Side-chain replacements in a nanobody against a rhodanese-like protein

The binder covers a surface made of a loop near the target's N-terminus, neighbouring helices, and a strand with the loop leading into it. Hydrophobic side chains lie here beside exposed backbone and charged groups. The target is a rhodanese-like domain-containing protein from a Pseudobdellovibrionaceae bacterium.

Target sequence: MTSDFSLREIGGFQFENLIRNRIPFLLFNLGADTKGLFPSYHQGHLERQTIQGSQDEAVIKIREAAAPAEQAIVLLSQDGRSCELVATQLEEAGYTNVYWVKGGMNSLRQEITGG

Starting nanobody, the first lead: QVQLVESGGGLVQAGGSLRLSCAASGSTSSNHVMGWYRQAPGKERELVAAINKILVAKYADSVKGRFTISRDNAKNTVYLQMNSLKPEDTAVYYCNFRPLITRRGTRTVYNYWGKGTPVTVSS

A model of the two together, with the target as the first chain:
Amino acid sequence: MTSDFSLREIGGFQFENLIRNRIPFLLFNLGADTKGLFPSYHQGHLERQTIQGSQDEAVIKIREAAAPAEQAIVLLSQDGRSCELVATQLEEAGYTNVYWVKGGMNSLRQEITGG
Amino acid sequence: QVQLVESGGGLVQAGGSLRLSCAASGSTSSNHVMGWYRQAPGKERELVAAINKILVAKYADSVKGRFTISRDNAKNTVYLQMNSLKPEDTAVYYCNFRPLITRRGTRTVYNYWGKGTPVTVSS
């Protein structure tokens, strides 16, 4: 059996663990609705780690935030579409630590809230 | 080029524990996955655990709950804590480093391997 995994996609449980364990990263939010995803303490942390923008704005806004090349960046969209394209654009721009939430906010919210 | 040095293997009784280490050196700045594979005599090499730079991990079903992979990004070193060892865990354990190369519609994958560290679990 051949596996072509890269661990560039992360699941909802894994994303929750990043927040709960305070693993450093920037969230680049491609228009997903993140309200009420976590209890207030964790939600505030998420919001402080979040840059909002469209897919065309990702490279520019991450550069404007002065993120170093090794900055962990997680991409989030509502349904998971476009994240791999944006990740590729960021990687071509020199960022070496880029991931995205598999299935976007729809999957993440279902996984965290128990569906 | 990436060089991998494993350590921590040995002989242990069933139910015991071992901790493997693997230090990576060389061209390690690009995004990558590190992990452990194992190969028992007469069997194919199989994934045991893998971890990325944001510390998200994947495990083979046969080791879930018993093995824990972890990583120190500053040292480019991964660890495998192996608890509740069984004779079936007897194998040579190989460190793996896999750079992530992202291209639209195409990927080129390179794997770097350590020389392996033997683990024997006696009954």

All structures and binding effects here are computed, and none has been tested experimentally. Numbering runs sequentially along each chain, not by an antibody scheme, and every replacement is in the binder.

Round 1. Does N31G with K53R strengthen binding? Prediction: yes, and the pair is carried forward. In CDR1, Gly31 gives up asparagine's contacts with target Thr96 and Tyr99. In CDR2, Arg53 keeps lysine's packing on target Asn97 and backbone hydrogen bond to Tyr99. The pose shifts and binder Arg107 gains a salt bridge to target Glu91, so the benefit may be indirect.

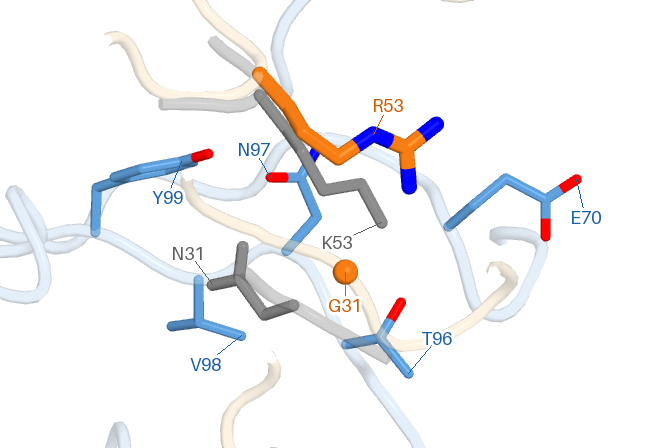
N31G and K53R near target Thr96, Asn97 and Tyr99, with old side chains gray, new ones orange and target residues blue. Dashes in these pictures mark polar contacts in a single prediction; the discussion ignores those that don't recur across predictions.

Round 2. Would the binder do better or worse after V33L and R53Y? Prediction: better, making this the current lead. Valine at CDR1 position 33 touches target Ser6 and Leu7, whereas the longer leucine lies against Phe5 and Leu7. Tyr53 keeps arginine's contacts and adds target Ala72. Either gain in hydrophobic contact could help.

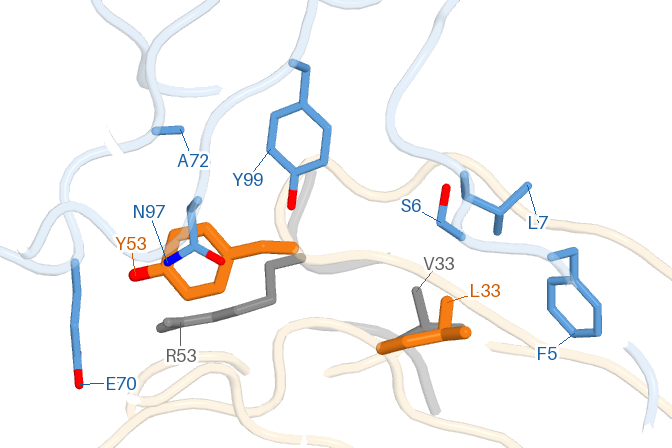
V33L and R53Y with target Phe5, Leu7, Ala72 and Asn97.

Round 3. Is the S30G, Y53R variant an improvement on the current lead? Prediction: no, a step backward. Gly30 in CDR1 loses serine's hydrogen bonds to target Glu70 and Asn97, while Arg53 gives up Ala72. Either loss may contribute.

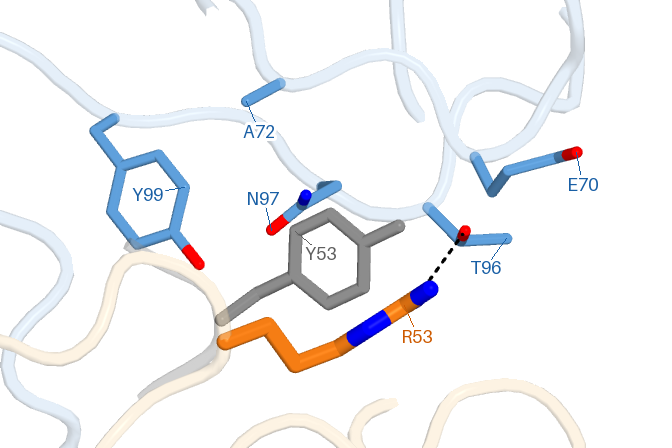
Y53R beside target Ala72, Asn97 and Tyr99.

Round 4. Would dropping Y53R with L100W mean missing a better binder? Prediction: yes, it binds better and becomes the current lead. Arg53 trades target Ala72 for hydrogen bonds to Thr96. In CDR3, leucine rests on target Glu91 and Thr96, whereas Trp100 lies against Ser6 and Arg8 and hydrogen-bonds to Glu91, as its indole NH allows. Binder Ser29 and Gly31 gain backbone bonds to target Thr96. Compared with round 3, this suggests that arginine's value depends on its neighbours.

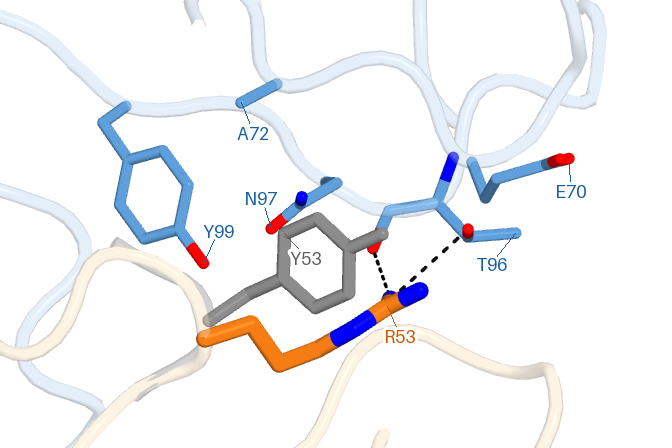
Y53R among target Ala72, Thr96, Asn97 and Tyr99.

Round 5. Does S30A with T106D strengthen binding? Prediction: no, it gets much weaker. Ser30 only grazes target Thr96, and Thr106 in CDR3 only grazes Glu92. Neither replacement holds a contact, and binder Ser29, Gly31 and Arg53 each lose a bond to target Thr96. Removing the serine hydroxyl may unsettle CDR1, or target Glu92 may repel the aspartate.

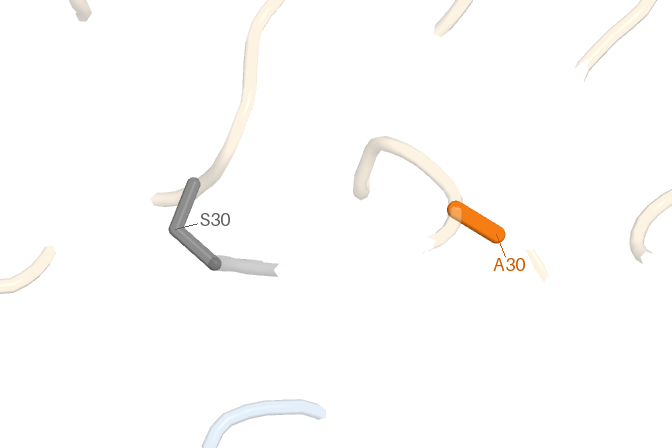
S30A, with the old binder overlaid on the new pose and no target residue close enough to draw.

Round 6. Would binding be better or worse after R53K and W100T? Prediction: worse. Lys53 lacks arginine's hydrogen bonds to target Thr96, and binder Gly31 loses its own. The small Thr100 bonds to target Arg8 and Thr96 but gives up tryptophan's packing on Ser6 and Arg8. The new polar contacts apparently fail to compensate.

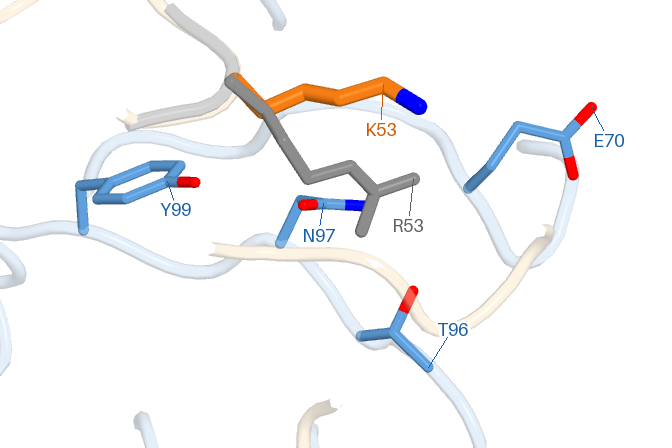
R53K near target Thr96, Asn97 and Tyr99.

Round 7. Is L33Y with A50I an improvement on the current lead? Prediction: no, a large step backward. Leu33 spans target Phe5, Ser6 and Leu7, and Ala50 in CDR2 touches Phe5. Both replacements contact only Leu7, suggesting too little room for this added bulk around Phe5.

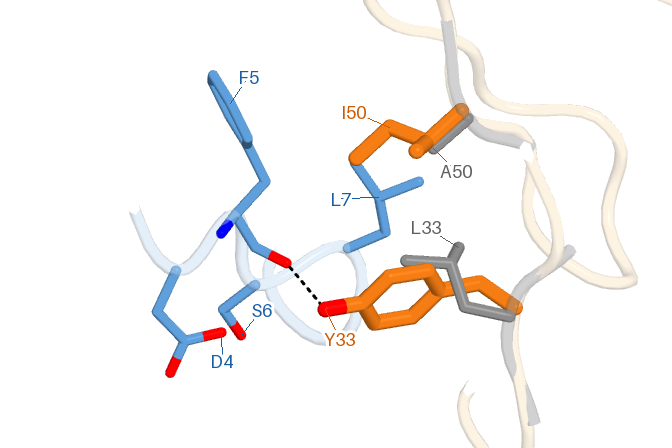
L33Y and A50I by target Phe5, Ser6 and Leu7.

Round 8. Would discarding L33Y with R53L mean missing a better binder? Prediction: no, binding declines sharply. The variant has no reliable modelled placement, so its contacts are unknown. Tyrosine may fit poorly against target Phe5 to Leu7, and leucine cannot supply arginine's side-chain bonds to Thr96.

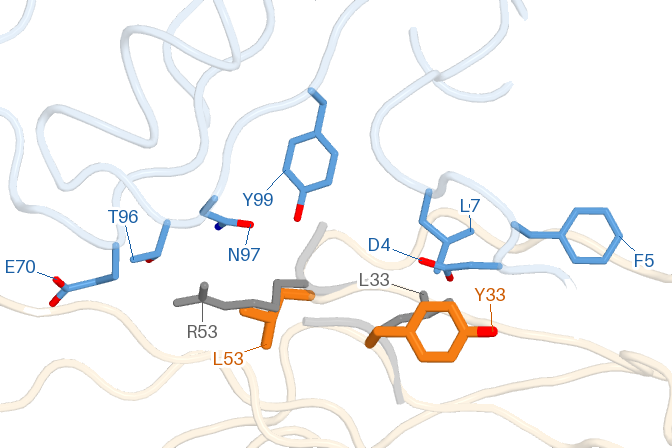
L33Y and R53L with target Phe5, Leu7, Thr96 and Tyr99.

Round 9. Do I54V and A57Y, both in CDR2, strengthen binding? Prediction: no, they weaken it greatly. Ile54 meets target Ile10, Leu18 and Tyr99, and the shorter valine loses Ile10. Tyr57, like alanine, merely brushes target Leu7 and Gln14. A less well filled hydrophobic patch is one plausible cause.

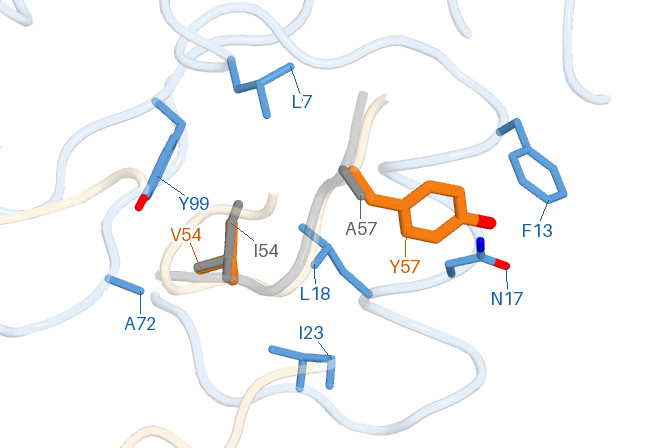
I54V and A57Y near target Leu7, Leu18 and Tyr99.

Round 10. Would the binder fare better or worse with S30T and L55M? Prediction: much worse. The faint contacts of Ser30 with target Thr96 and of CDR2's Leu55 with target Ile23 disappear. As in round 5, binder Ser29, Gly31 and Arg53 lose bonds to target Thr96, hinting that Ser30 supports the local loop shape.

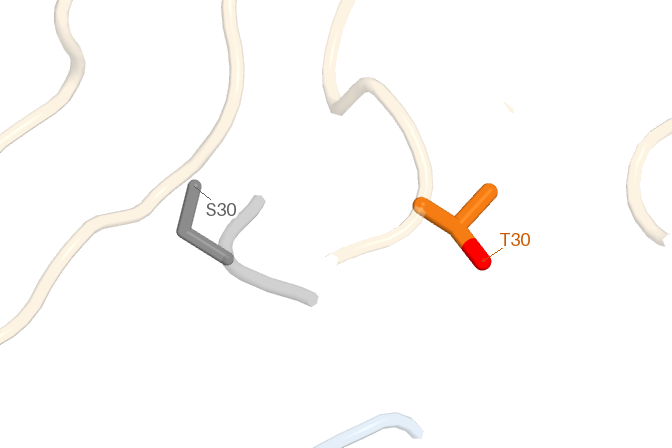
S30T, with the old binder superimposed on the new pose and no target residue within drawing range.

Round 11. Does the S29L, L33M variant improve on the current lead? Prediction: no, it falls far behind. Leu29 loses serine's backbone bond to target Thr96, and Gly31's bond goes too. Flexible Met33 keeps target Leu7 but leaves Phe5 and Ser6. CDR1 appears less well seated at both sites.

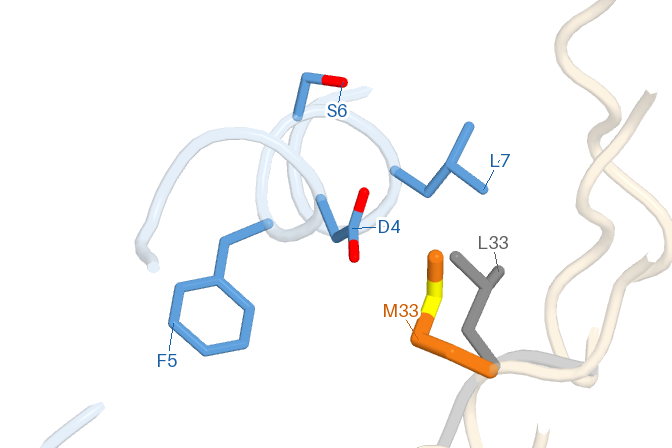
L33M alongside target Phe5, Ser6 and Leu7.

Round 12. Would setting aside N52L with R53T cost a better binder? Prediction: no, binding drops steeply. Asn52 in CDR2 hydrogen-bonds to the backbone of target Leu7 and nestles against Leu7 and Tyr99. Leucine has no amide for that bond, and threonine lacks arginine's reach toward Thr96. These reasons are tentative, since no dependable pose emerges.

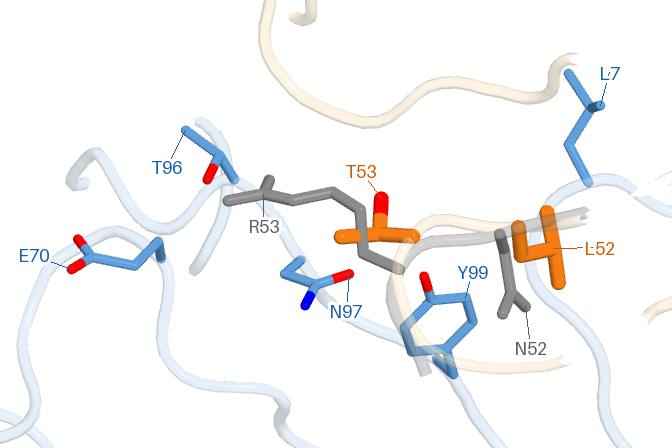
N52L and R53T with target Leu7, Thr96 and Tyr99.

Round 13. Does S30T with R107K strengthen binding? Prediction: no, it becomes far weaker. Arg107 in CDR3 forms a salt bridge with target Asp4 and lies against Arg8 despite their like charges. Lysine holds neither contact, so charge alone may not suffice. Thr30 again slips from target Thr96, leaving the cause ambiguous.

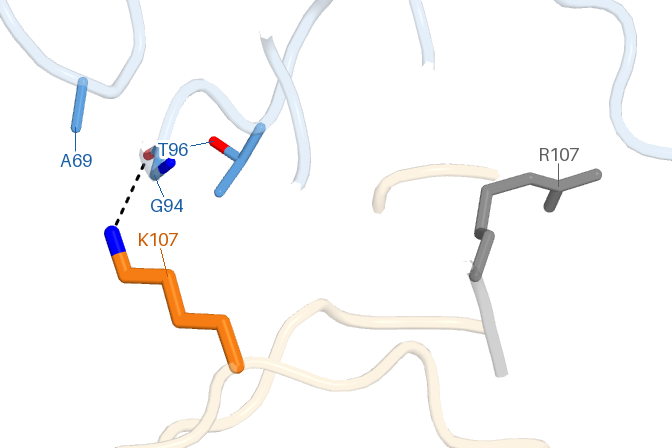
R107K near target Ala69, Gly94 and Thr96, with the old binder overlaid on the new pose.

Round 14. Is binding better or worse after I51W and N52P? Prediction: far worse. Ile51 in CDR2 hardly meets target Leu7, so tryptophan may instead disturb the nanobody's own packing. Proline removes asparagine's bonding amide and constrains the backbone. The pose is too uncertain to assign contacts.

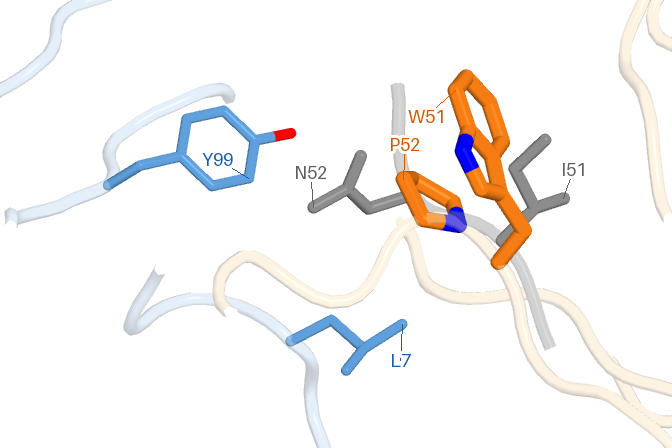
I51W and N52P near target Leu7 and Tyr99, with the variant overlaid on the earlier pose.

Round 15. Is G31R with R53K an advance on the current lead? Prediction: no, a major setback. Arg31 reaches target Glu91, Tyr95 and Thr96 but loses glycine's backbone-to-backbone bond with Thr96. Lys53 and binder Ser29 also lose their bonds to that threonine. A close backbone approach seems more valuable than the added reach.

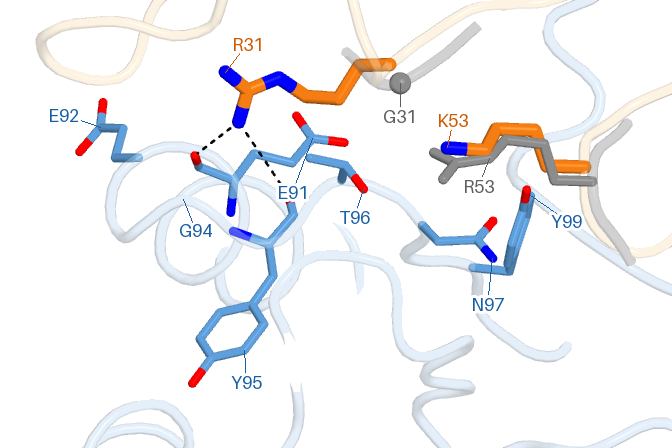
G31R and R53K around target Glu91, Tyr95, Thr96 and Asn97.

Round 16. Would leaving out I54W with V56D mean overlooking a better binder? Prediction: no, binding falls sharply. Tryptophan may overfill Ile54's place among target Ile10, Leu18 and Tyr99, while aspartate brings charge where CDR2's Val56 covers Ile10 and Gln14. No trustworthy pose is available to check either idea.

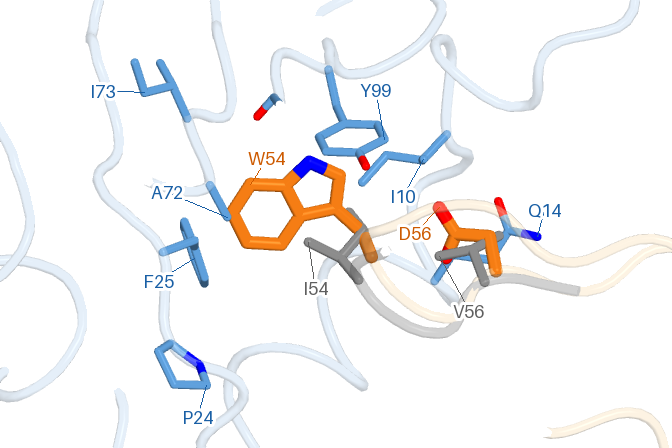
I54W and V56D near target Ile10, Gln14 and Tyr99, with the variant superimposed on the earlier pose.

Round 17. Does N52Y with G105A strengthen binding? Prediction: no, it is much weaker. A tyrosine ring may not fit where Asn52 bonds to target Leu7. Gly105 in CDR3 makes a backbone bond to target Glu92, possibly in a shape that alanine disfavours. The variant's placement is unresolved.

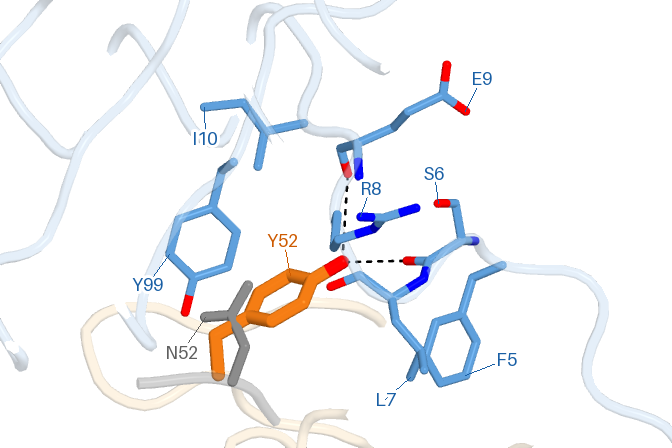
N52Y beside target Leu7, Arg8 and Tyr99.

Round 18. Would the binder do better or worse after L55F and R107N? Prediction: much worse. Phe55 makes fuller contact with target Ile23 than leucine does, but the short, neutral Asn107 loses Asp4 and Arg8. Binder Thr102 and Gly105 also leave target Glu92, suggesting that CDR3 loosens.

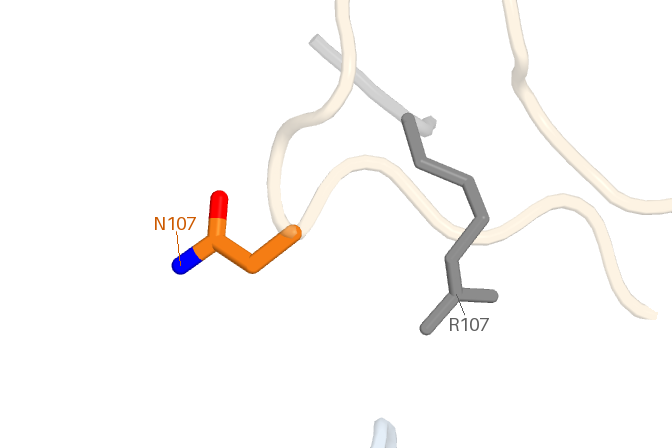
R107N, with the old binder overlaid on the new pose and no target residue near enough to show.

The best design overall comes from round 4 and differs from the start by N31G, V33L, K53R and L100W. It is predicted to bind far better than the starting nanobody, with a confidently modelled interface.

Final sequence: QVQLVESGGGLVQAGGSLRLSCAASGSTSSGHLMGWYRQAPGKERELVAAINRILVAKYADSVKGRFTISRDNAKNTVYLQMNSLKPEDTAVYYCNFRPWITRRGTRTVYNYWGKGTPVTVSS

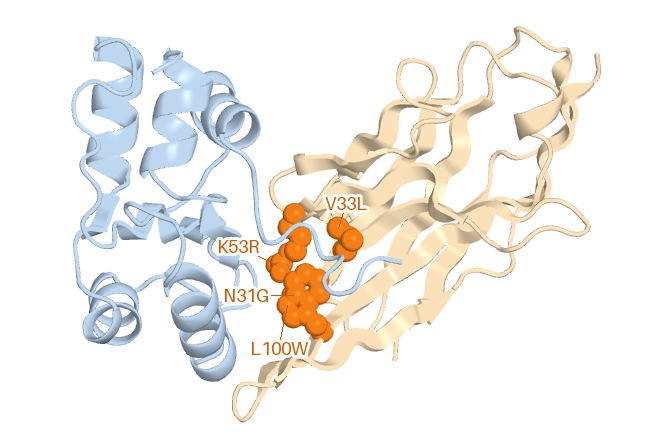
The final complex, with the target pale blue, the binder pale orange and side chains that differ from the start as orange spheres.

Because replacements come in pairs, preferences at single positions remain inferences. The predictions favor moderately sized hydrophobic side chains on the target's nonpolar surface: binder Leu33 and Ala50 against target Phe5, and binder Ile54 and Val56 against target Ile10. Between these, binder Asn52 offers a compact amide to the backbone of target Leu7.

Around target Thr96, they favor small binder residues, Ser29, Ser30 and Gly31, together with the long hydrogen-bond donor Arg53. In CDR3, they favor the broad ring of Trp100 linking target Arg8 and Glu91, Gly105's backbone at target Glu92, and Arg107 paired with target Asp4. They argue against extra bulk near target Phe5, charge on the Ile10 patch, loss of the binder's Asn52 amide, and swapping the final design's Arg53 or Arg107 for lysine.